# Tuning a nanobody against a phage DUF7574 protein

A single tryptophan sits in this binding site, among several tyrosines spread over strands and loops. The site belongs to a DUF7574 domain-containing protein from an unclassified Caudoviricetes phage. All structures and binding changes here come from computer prediction, and none is measured.

Target (possibly one domain of the protein): MALVTKFNYETMTNEAVPGTEDFIAVHDFYGGGYDWSSFHAYYSPSARRFFWYTDSGCSCYGPMESVDSIGDFEVGSREDLIRAWNAWAVVTRDYDVTLDEKISGALEIRRFKEAA

Starting nanobody: EVQLQESGGGLVQAGGSLRLSCAASGSTSRIYRTGWYRQAPGKQREVVAVINAGGKTGYVDSVKGRFTISRDNAKNTVYLQMNSLKPEDTAVYYCNVPTGVTPDDEEWGKGTLVTVSS

Co-folded model of the target and the binder:
Amino acid sequence: MALVTKFNYETMTNEAVPGTEDFIAVHDFYGGGYDWSSFHAYYSPSARRFFWYTDSGCSCYGPMESVDSIGDFEVGSREDLIRAWNAWAVVTRDYDVTLDEKISGALEIRRFKEAA
Amino acid sequence: EVQLQESGGGLVQAGGSLRLSCAASGSTSRIYRTGWYRQAPGKQREVVAVINAGGKTGYVDSVKGRFTISRDNAKNTVYLQMNSLKPEDTAVYYCNVPTGVTPDDEEWGKGTLVTVSS
Repeated sequence: MALVTKFNYETMTNEAVPGTEDFIAVHDFYGGGYDWSSFHAYYSPSARRFFWYTDSGCSCYGPMESVDSIGDFEVGSREDLIRAWNAWAVVTRDYDVTLDEKISGALEIRRFKEAA
Repeated sequence: EVQLQESGGGLVQAGGSLRLSCAASGSTSRIYRTGWYRQAPGKQREVVAVINAGGKTGYVDSVKGRFTISRDNAKNTVYLQMNSLKPEDTAVYYCNVPTGVTPDDEEWGKGTLVTVSS
């Protein structure tokens, strides 16, 4: 069962987002109250790269409803991902992300084991 | 967290109508899609109708033209209008919302029984 899926209204099924079938979760953050922000990070063993996607909204659409394929993700090294998380968390800190959550998220990314 | 409560089920004769309600409470600002599912005795649970926050809808073929899903954002409630009911529509009806990006990240209501007699 794929980790990253999108609901297809024509087939009435959840379908894997193309290219993401081997994604392993690295860091998954949801923050905020009435308005939400989210940061989703994965590792692909076949690509040996980290992929991440950020989203925000009110409830007009879901986190992955605009994602059509792996090409819609940012991609990079572990260090690229850490920079992206830190930058994103700083921008949203006053509304959605506390300093402790920012530190914890960065540690989670650093501690991720790429094996398997 | 999100809590879902279905209502509106009951006993109705074939050809009749019922309207089901799914009221959401709790952290409802993150609800982007609500689905109605049903499970008849001895059968697998199946999707019936889905609506997203933007109003896009989907229906399984067996209910198209007879069932209508709709939403009232002010009440955090999604409805399923069921017309021209048939005995094969007899089932426990559940509402469901995703809470994350994986199929396992979801919340279900407790269900409401619909019985359609011939």

Numbering is sequential along each chain, with no antibody scheme. Initially, the binder's CDR1 meets target Tyr30, Phe7 and the loop from Tyr61 to Pro63. CDR2 covers target Phe7, Tyr9, Met12 and Cys60, while CDR3 reaches the target's N-terminus, Pro63 and Met64. Each mutant is compared with the parent sequence, meaning the best design so far.

## Val50Met and Gly100Trp

Predicted affinity is about unchanged. In CDR2, Met50 keeps valine's contacts with target Phe7 and Tyr9 but loses Met12, which binder Val60 picks up. In CDR3, Trp100 adds packing against target Tyr30, His40 and Pro63, while binder Tyr32 and Val101 each lose a contact. Gains and losses may cancel, and neither swap is kept.

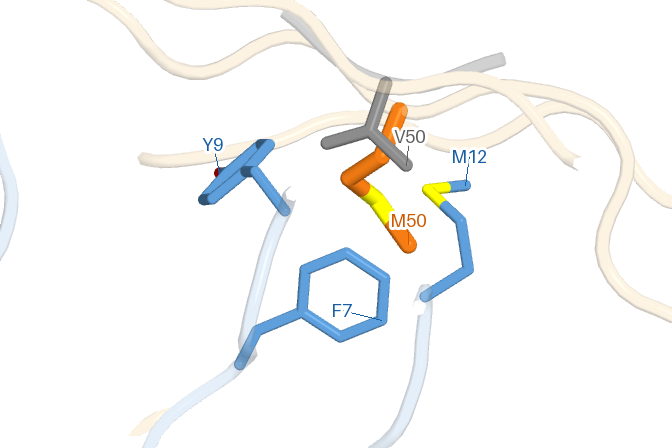
Val50Met near target Phe7, Tyr9 and Met12, with the old side chain gray, the new one orange and target residues blue. Dashes in these pictures mark polar contacts in a single prediction; only those that persist from model to model count as bonds in the text.

## Thr57Asn and Thr102Tyr

The predicted effect is positive. CDR2 position 57 only grazes target Tyr9 either way. In CDR3, Thr102 touches just target Leu3, whereas the longer tyrosine also reaches Ala25 and Asp28. That reach is the likelier explanation, though the swaps are not tested separately. Both enter the parent sequence.

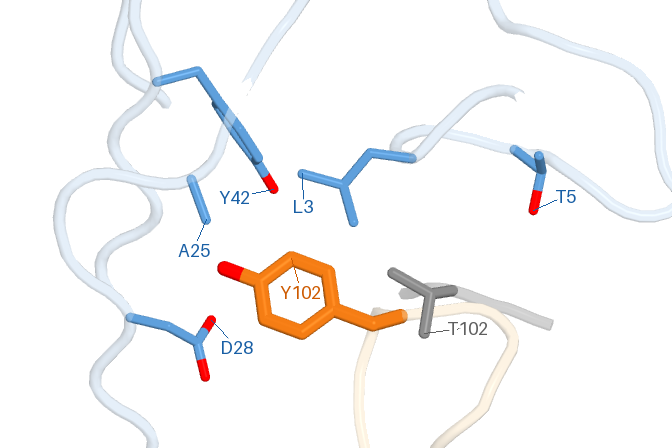
Thr102Tyr with target Leu3, Thr5, Ala25, Asp28 and Tyr42.

## Arg33Asn and Val101Ile

This pair is expected to hurt badly. In the parent sequence, CDR1's Arg33 lies against target Phe7 and forms a salt bridge with Glu65, while CDR3's Val101 contacts target His40 and Pro63. Asparagine lacks arginine's reach and charge, and isoleucine could crowd its neighbours. The mutant has no reliable binding pose, so these remain guesses.

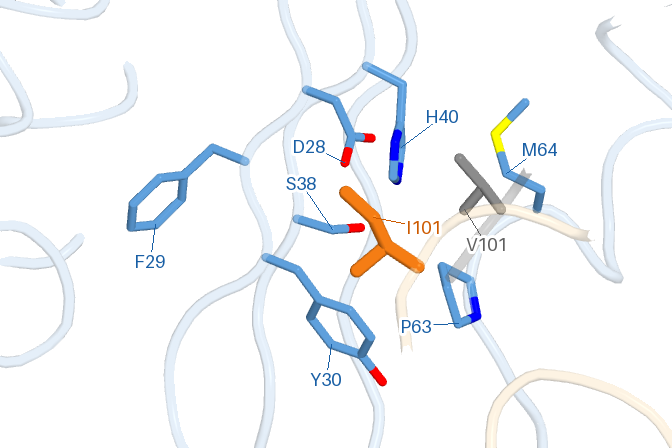
Val101Ile laid onto the earlier pose, near target Asp28, Tyr30, His40, Pro63 and Met64.

## Arg30Pro

The predicted effect is neutral. CDR1's Arg30 rests on target Tyr30 and hydrogen-bonds to the backbone of Tyr30 and Gly32. Proline gives this up and nestles against target Gly33, Tyr34 and Ser59, apparently an even trade. The parent sequence stays.

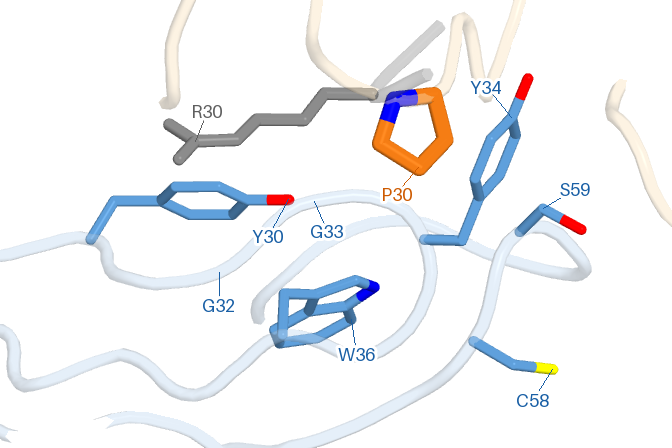
Arg30Pro with target Tyr30, Gly32, Gly33, Tyr34 and Ser59.

## Ala53Tyr and Lys56Thr

These CDR2 swaps leave predicted affinity roughly level. Tyr53 adds target Ser59 to alanine's contact with Cys60, and Thr56 sits against target Tyr9 as lysine does. There seems to be room for the ring, but the pair brings no advantage and is dropped.

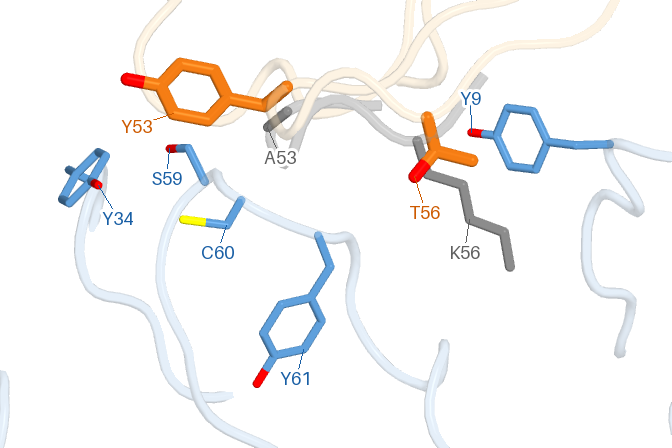
Ala53Tyr and Lys56Thr with target Tyr9, Ser59 and Cys60.

## Ser29Thr and Tyr59Leu

Little change in binding is predicted. CDR1's Ser29 brushes target Gly33, and threonine, one methyl larger, contacts both Gly33 and Tyr34. CDR2 position 59 stays at the fringe of target Met12. Neither swap carries forward.

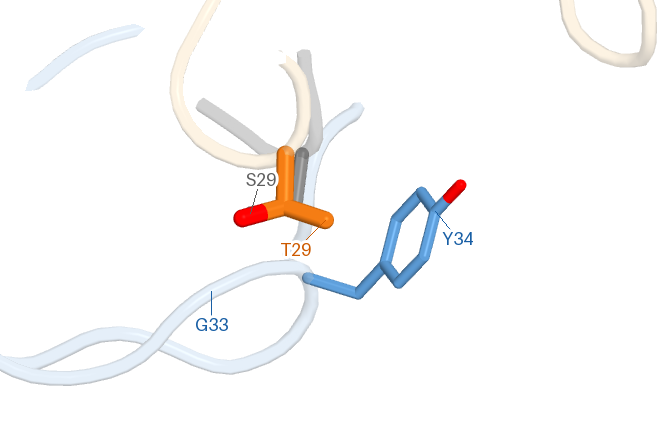
Ser29Thr beside target Gly33 and Tyr34.

## Ser29Arg and Arg30Pro

Predicted affinity is higher. Binder Arg29 lies on target Tyr30, the ring that Arg30 vacates, while Pro30 settles against target Tyr34, Trp36 and Ser59. A backbone hydrogen bond between binder Gly54 and target Cys60 is lost.

Since Arg30Pro alone is neutral, the gain depends on Arg29, either by itself or with proline. Arginine's flat, charged tip suits an aromatic face, and the pair plausibly lets CDR1 cover two patches at once. Both swaps join the parent sequence.

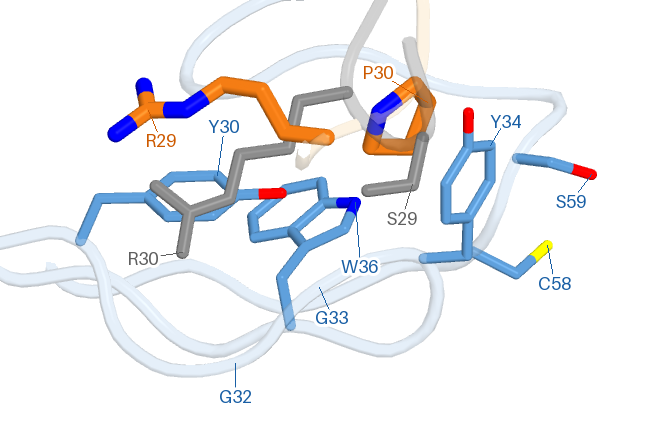
Ser29Arg and Arg30Pro with target Tyr30, Tyr34, Trp36 and Ser59.

## Pro30Ser and Ala53Ser

Here the predicted effect is negative. Ser30 only skims the target Tyr34, Trp36 and Ser59 patch that proline occupies. Ser53 keeps target Cys60 and hydrogen-bonds to the backbone from Ser59 to Tyr61, while binder Tyr102 loses target Ala25. The new polar bonds apparently cannot repay the lost packing.

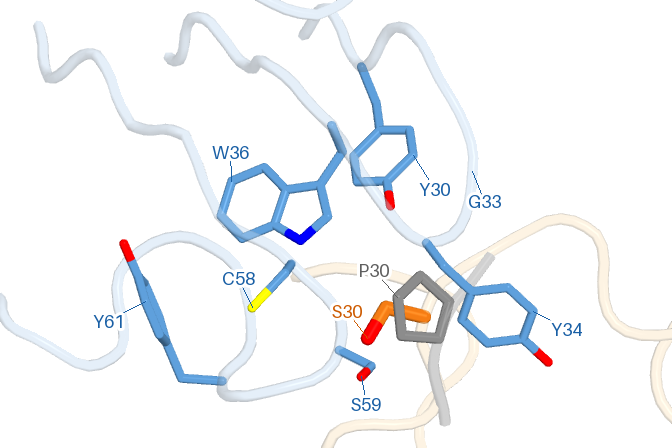
Pro30Ser with target Tyr30, Tyr34, Trp36 and Ser59.

## Tyr32His and Tyr59Arg

Predicted affinity is much lower. CDR1's Tyr32 lies along target Tyr61, Gly62, Pro63 and Glu65. Histidine keeps Gly62 and Pro63, adds Trp36, and hydrogen-bonds to target Tyr30 and the Tyr61 backbone. Binder Val101 shifts from target Pro63 and Met64 to Asp28, and Arg59 remains peripheral. A smaller, more polar ring may suit this spot poorly, but either swap could be responsible.

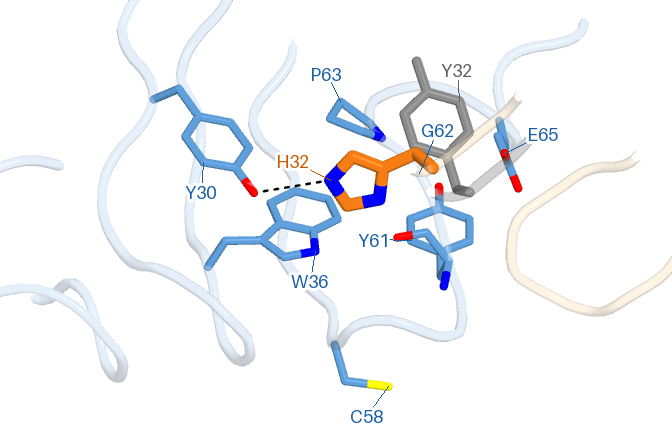
Tyr32His with target Tyr30, Trp36, Tyr61, Gly62 and Pro63.

## Arg29Val and Tyr102Ile

A strongly negative effect is predicted. Val29 leaves target Tyr30 and hardly reaches Gly33. Ile102 just grazes target Leu3 and Asp28, where tyrosine spans Ala25, Asp28 and Tyr42. Both branched replacements seem too short, and their shares of the loss are unknown.

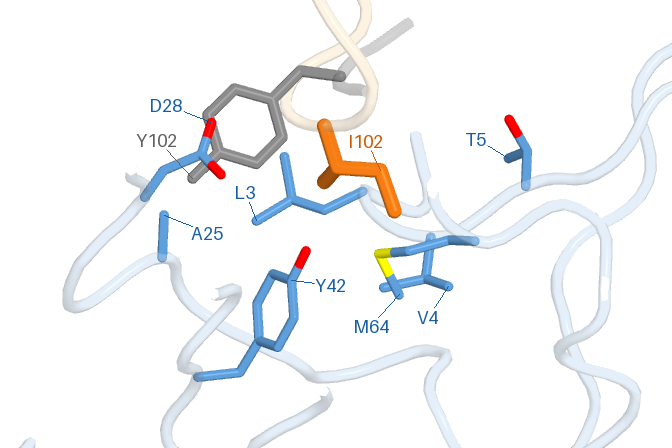
Tyr102Ile with target Leu3, Ala25, Asp28 and Tyr42.

## Pro30Arg and Pro103Ile

Replacing these prolines is expected to hurt considerably. Binder Arg30 abandons target Tyr34, Trp36 and Ser59 for Tyr30, which Arg29 loses, suggesting that the arginines compete for one ring. In CDR3, Ile103 has only glancing contacts in place of proline's packing on target Leu3.

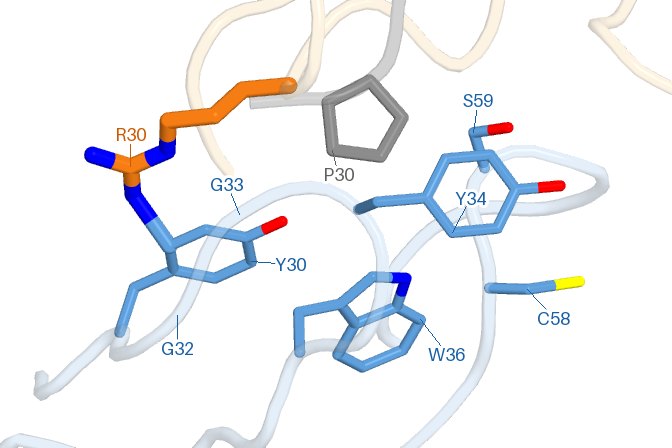
Pro30Arg with target Tyr30, Tyr34, Trp36 and Ser59.

## Arg29Phe

Predicted affinity holds about steady. Phe29 keeps target Tyr30 and adds Pro63, although binder Pro30 trades target Tyr34 for Tyr30, and binder Tyr32 and Val101 each shed a contact. Covering the ring may matter more than carrying a charge. The parent sequence keeps arginine.

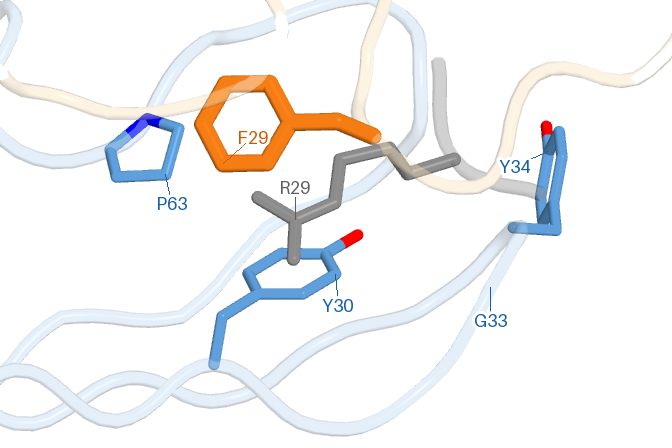
Arg29Phe with target Tyr30 and Pro63.

## Ala53Leu and Tyr59Trp

The predicted effect is sharply negative. Leu53 contacts target Ser59 instead of Cys60, and Trp59, like tyrosine, scarcely meets target Met12. Losing Cys60 may matter, but the contacts do not explain so large a drop. Bulk at 53 is an incomplete answer, since tyrosine is tolerated there in an earlier mutant.

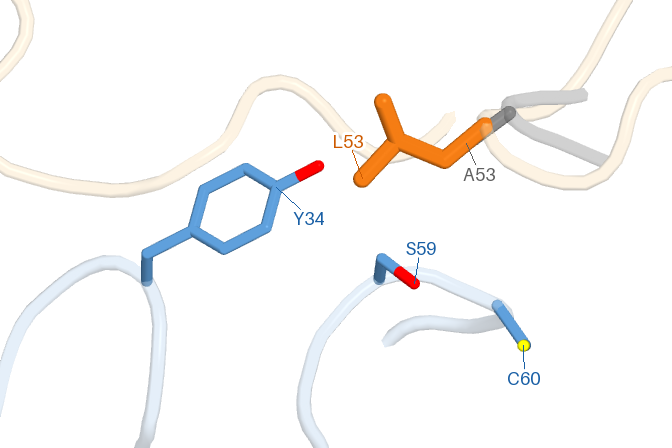
Ala53Leu with target Tyr34, Ser59 and Cys60.

## Gly54Arg and Pro103Asn

Predicted affinity is lower. In CDR2, Gly54 only brushes target Cys60, whereas arginine hydrogen-bonds to that residue's backbone, lies on Tyr61 and forms a salt bridge with Glu65. However, Asn103 moves from target Leu3 to Thr5, and binder Val101 loses target Met64. A loosened CDR3, or the loss of glycine's backbone freedom, could outweigh the new bonds.

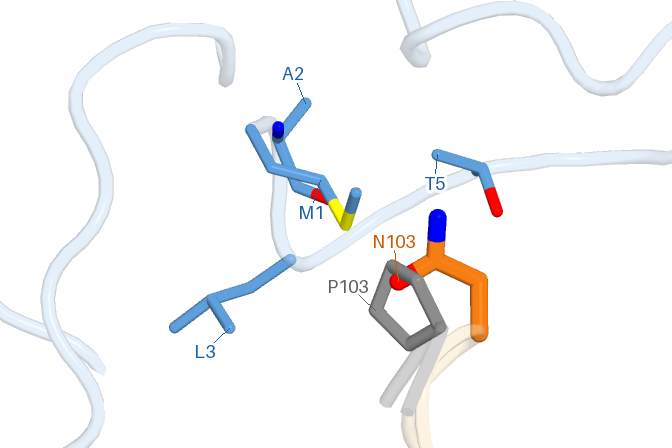
Pro103Asn with target Met1, Ala2, Leu3 and Thr5.

## Arg29Tyr and Pro30Phe

These swaps are expected to hurt a great deal. Both new rings make only slight contact with target Tyr30, and proline's packing on target Tyr34, Trp36 and Ser59 disappears. Because phenylalanine is tolerated at 29, suspicion falls mainly on Pro30Phe or on crowding between adjacent rings.

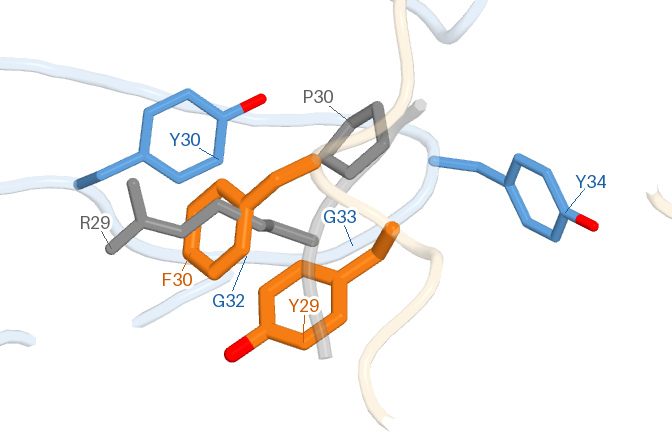
Arg29Tyr and Pro30Phe near target Tyr30, Gly33 and Tyr34, with the old binder laid onto the new pose.

## Tyr32Val and Pro103His

Predicted affinity is far lower. The mutant gives no trustworthy pose, so its contacts are unknown. Val32 probably cannot span the target's Tyr61 to Glu65 stretch as tyrosine does, and His103 removes the proline resting on target Leu3.

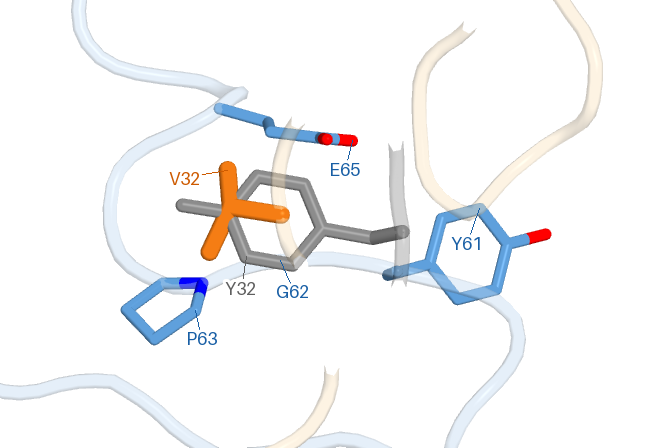
Tyr32Val with target Tyr61, Gly62, Pro63 and Glu65.

## Tyr32Phe

This swap is expected to help. Without the hydroxyl, binder Phe32 loses target Glu65, keeps Tyr61, Gly62 and Pro63, and gains Tyr30, Trp36 and Ser59. Binder Pro30 exchanges target Trp36 for Gly33. A fully nonpolar ring seems to settle better among these aromatics, and as the only swap it earns the credit. It is kept.

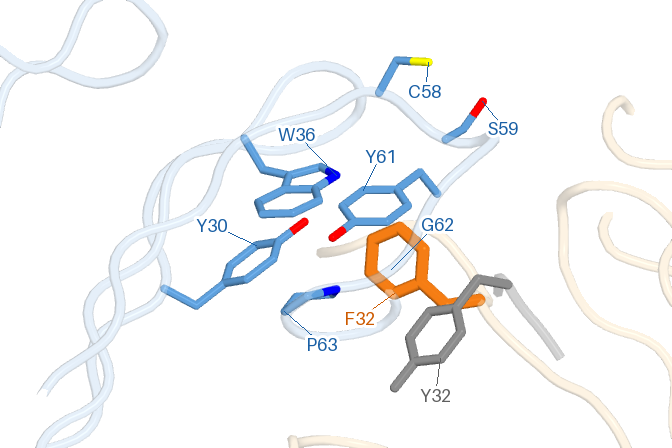
Tyr32Phe with target Tyr30, Trp36, Ser59, Tyr61, Gly62 and Pro63.

## The resulting design and its site

The best design carries Ser29Arg, Arg30Pro, Tyr32Phe, Thr57Asn and Thr102Tyr. Its predicted affinity is much higher than the starting nanobody's, and its interface is confidently modelled.

Final sequence: EVQLQESGGGLVQAGGSLRLSCAASGSTRPIFRTGWYRQAPGKQREVVAVINAGGKNGYVDSVKGRFTISRDNAKNTVYLQMNSLKPEDTAVYYCNVPTGVYPDDEEWGKGTLVTVSS

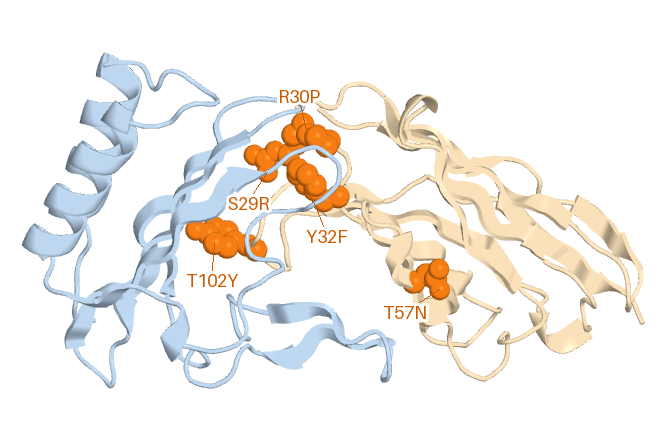
The final complex, with the target pale blue, the binder pale orange and the changed side chains as orange spheres.

The predictions favor a CDR1 fitted closely to the target's aromatics: arginine or phenylalanine at binder position 29 over target Tyr30, proline at 30 against target Tyr34 and Ser59, and phenylalanine at 32 among target Tyr30, Trp36 and Tyr61 to Pro63. In CDR3, they favor the reach of Tyr102 toward target Ala25, Asp28 and Tyr42, with Pro103 on target Leu3.

They also support keeping binder Arg33 on target Phe7 and Val101 on target His40, though those two are only changed together. Binder Val50, Ala53 and Lys56 supply CDR2's packing, and no tested replacement improves on them.

The changes to avoid, on evidence from paired swaps, are shortening the side chains at binder positions 29, 32 and 102, replacing either proline, and trading close packing for polar bonds. Mutants with extra hydrogen bonds or a new salt bridge still have lower predicted affinity when packing elsewhere gives way.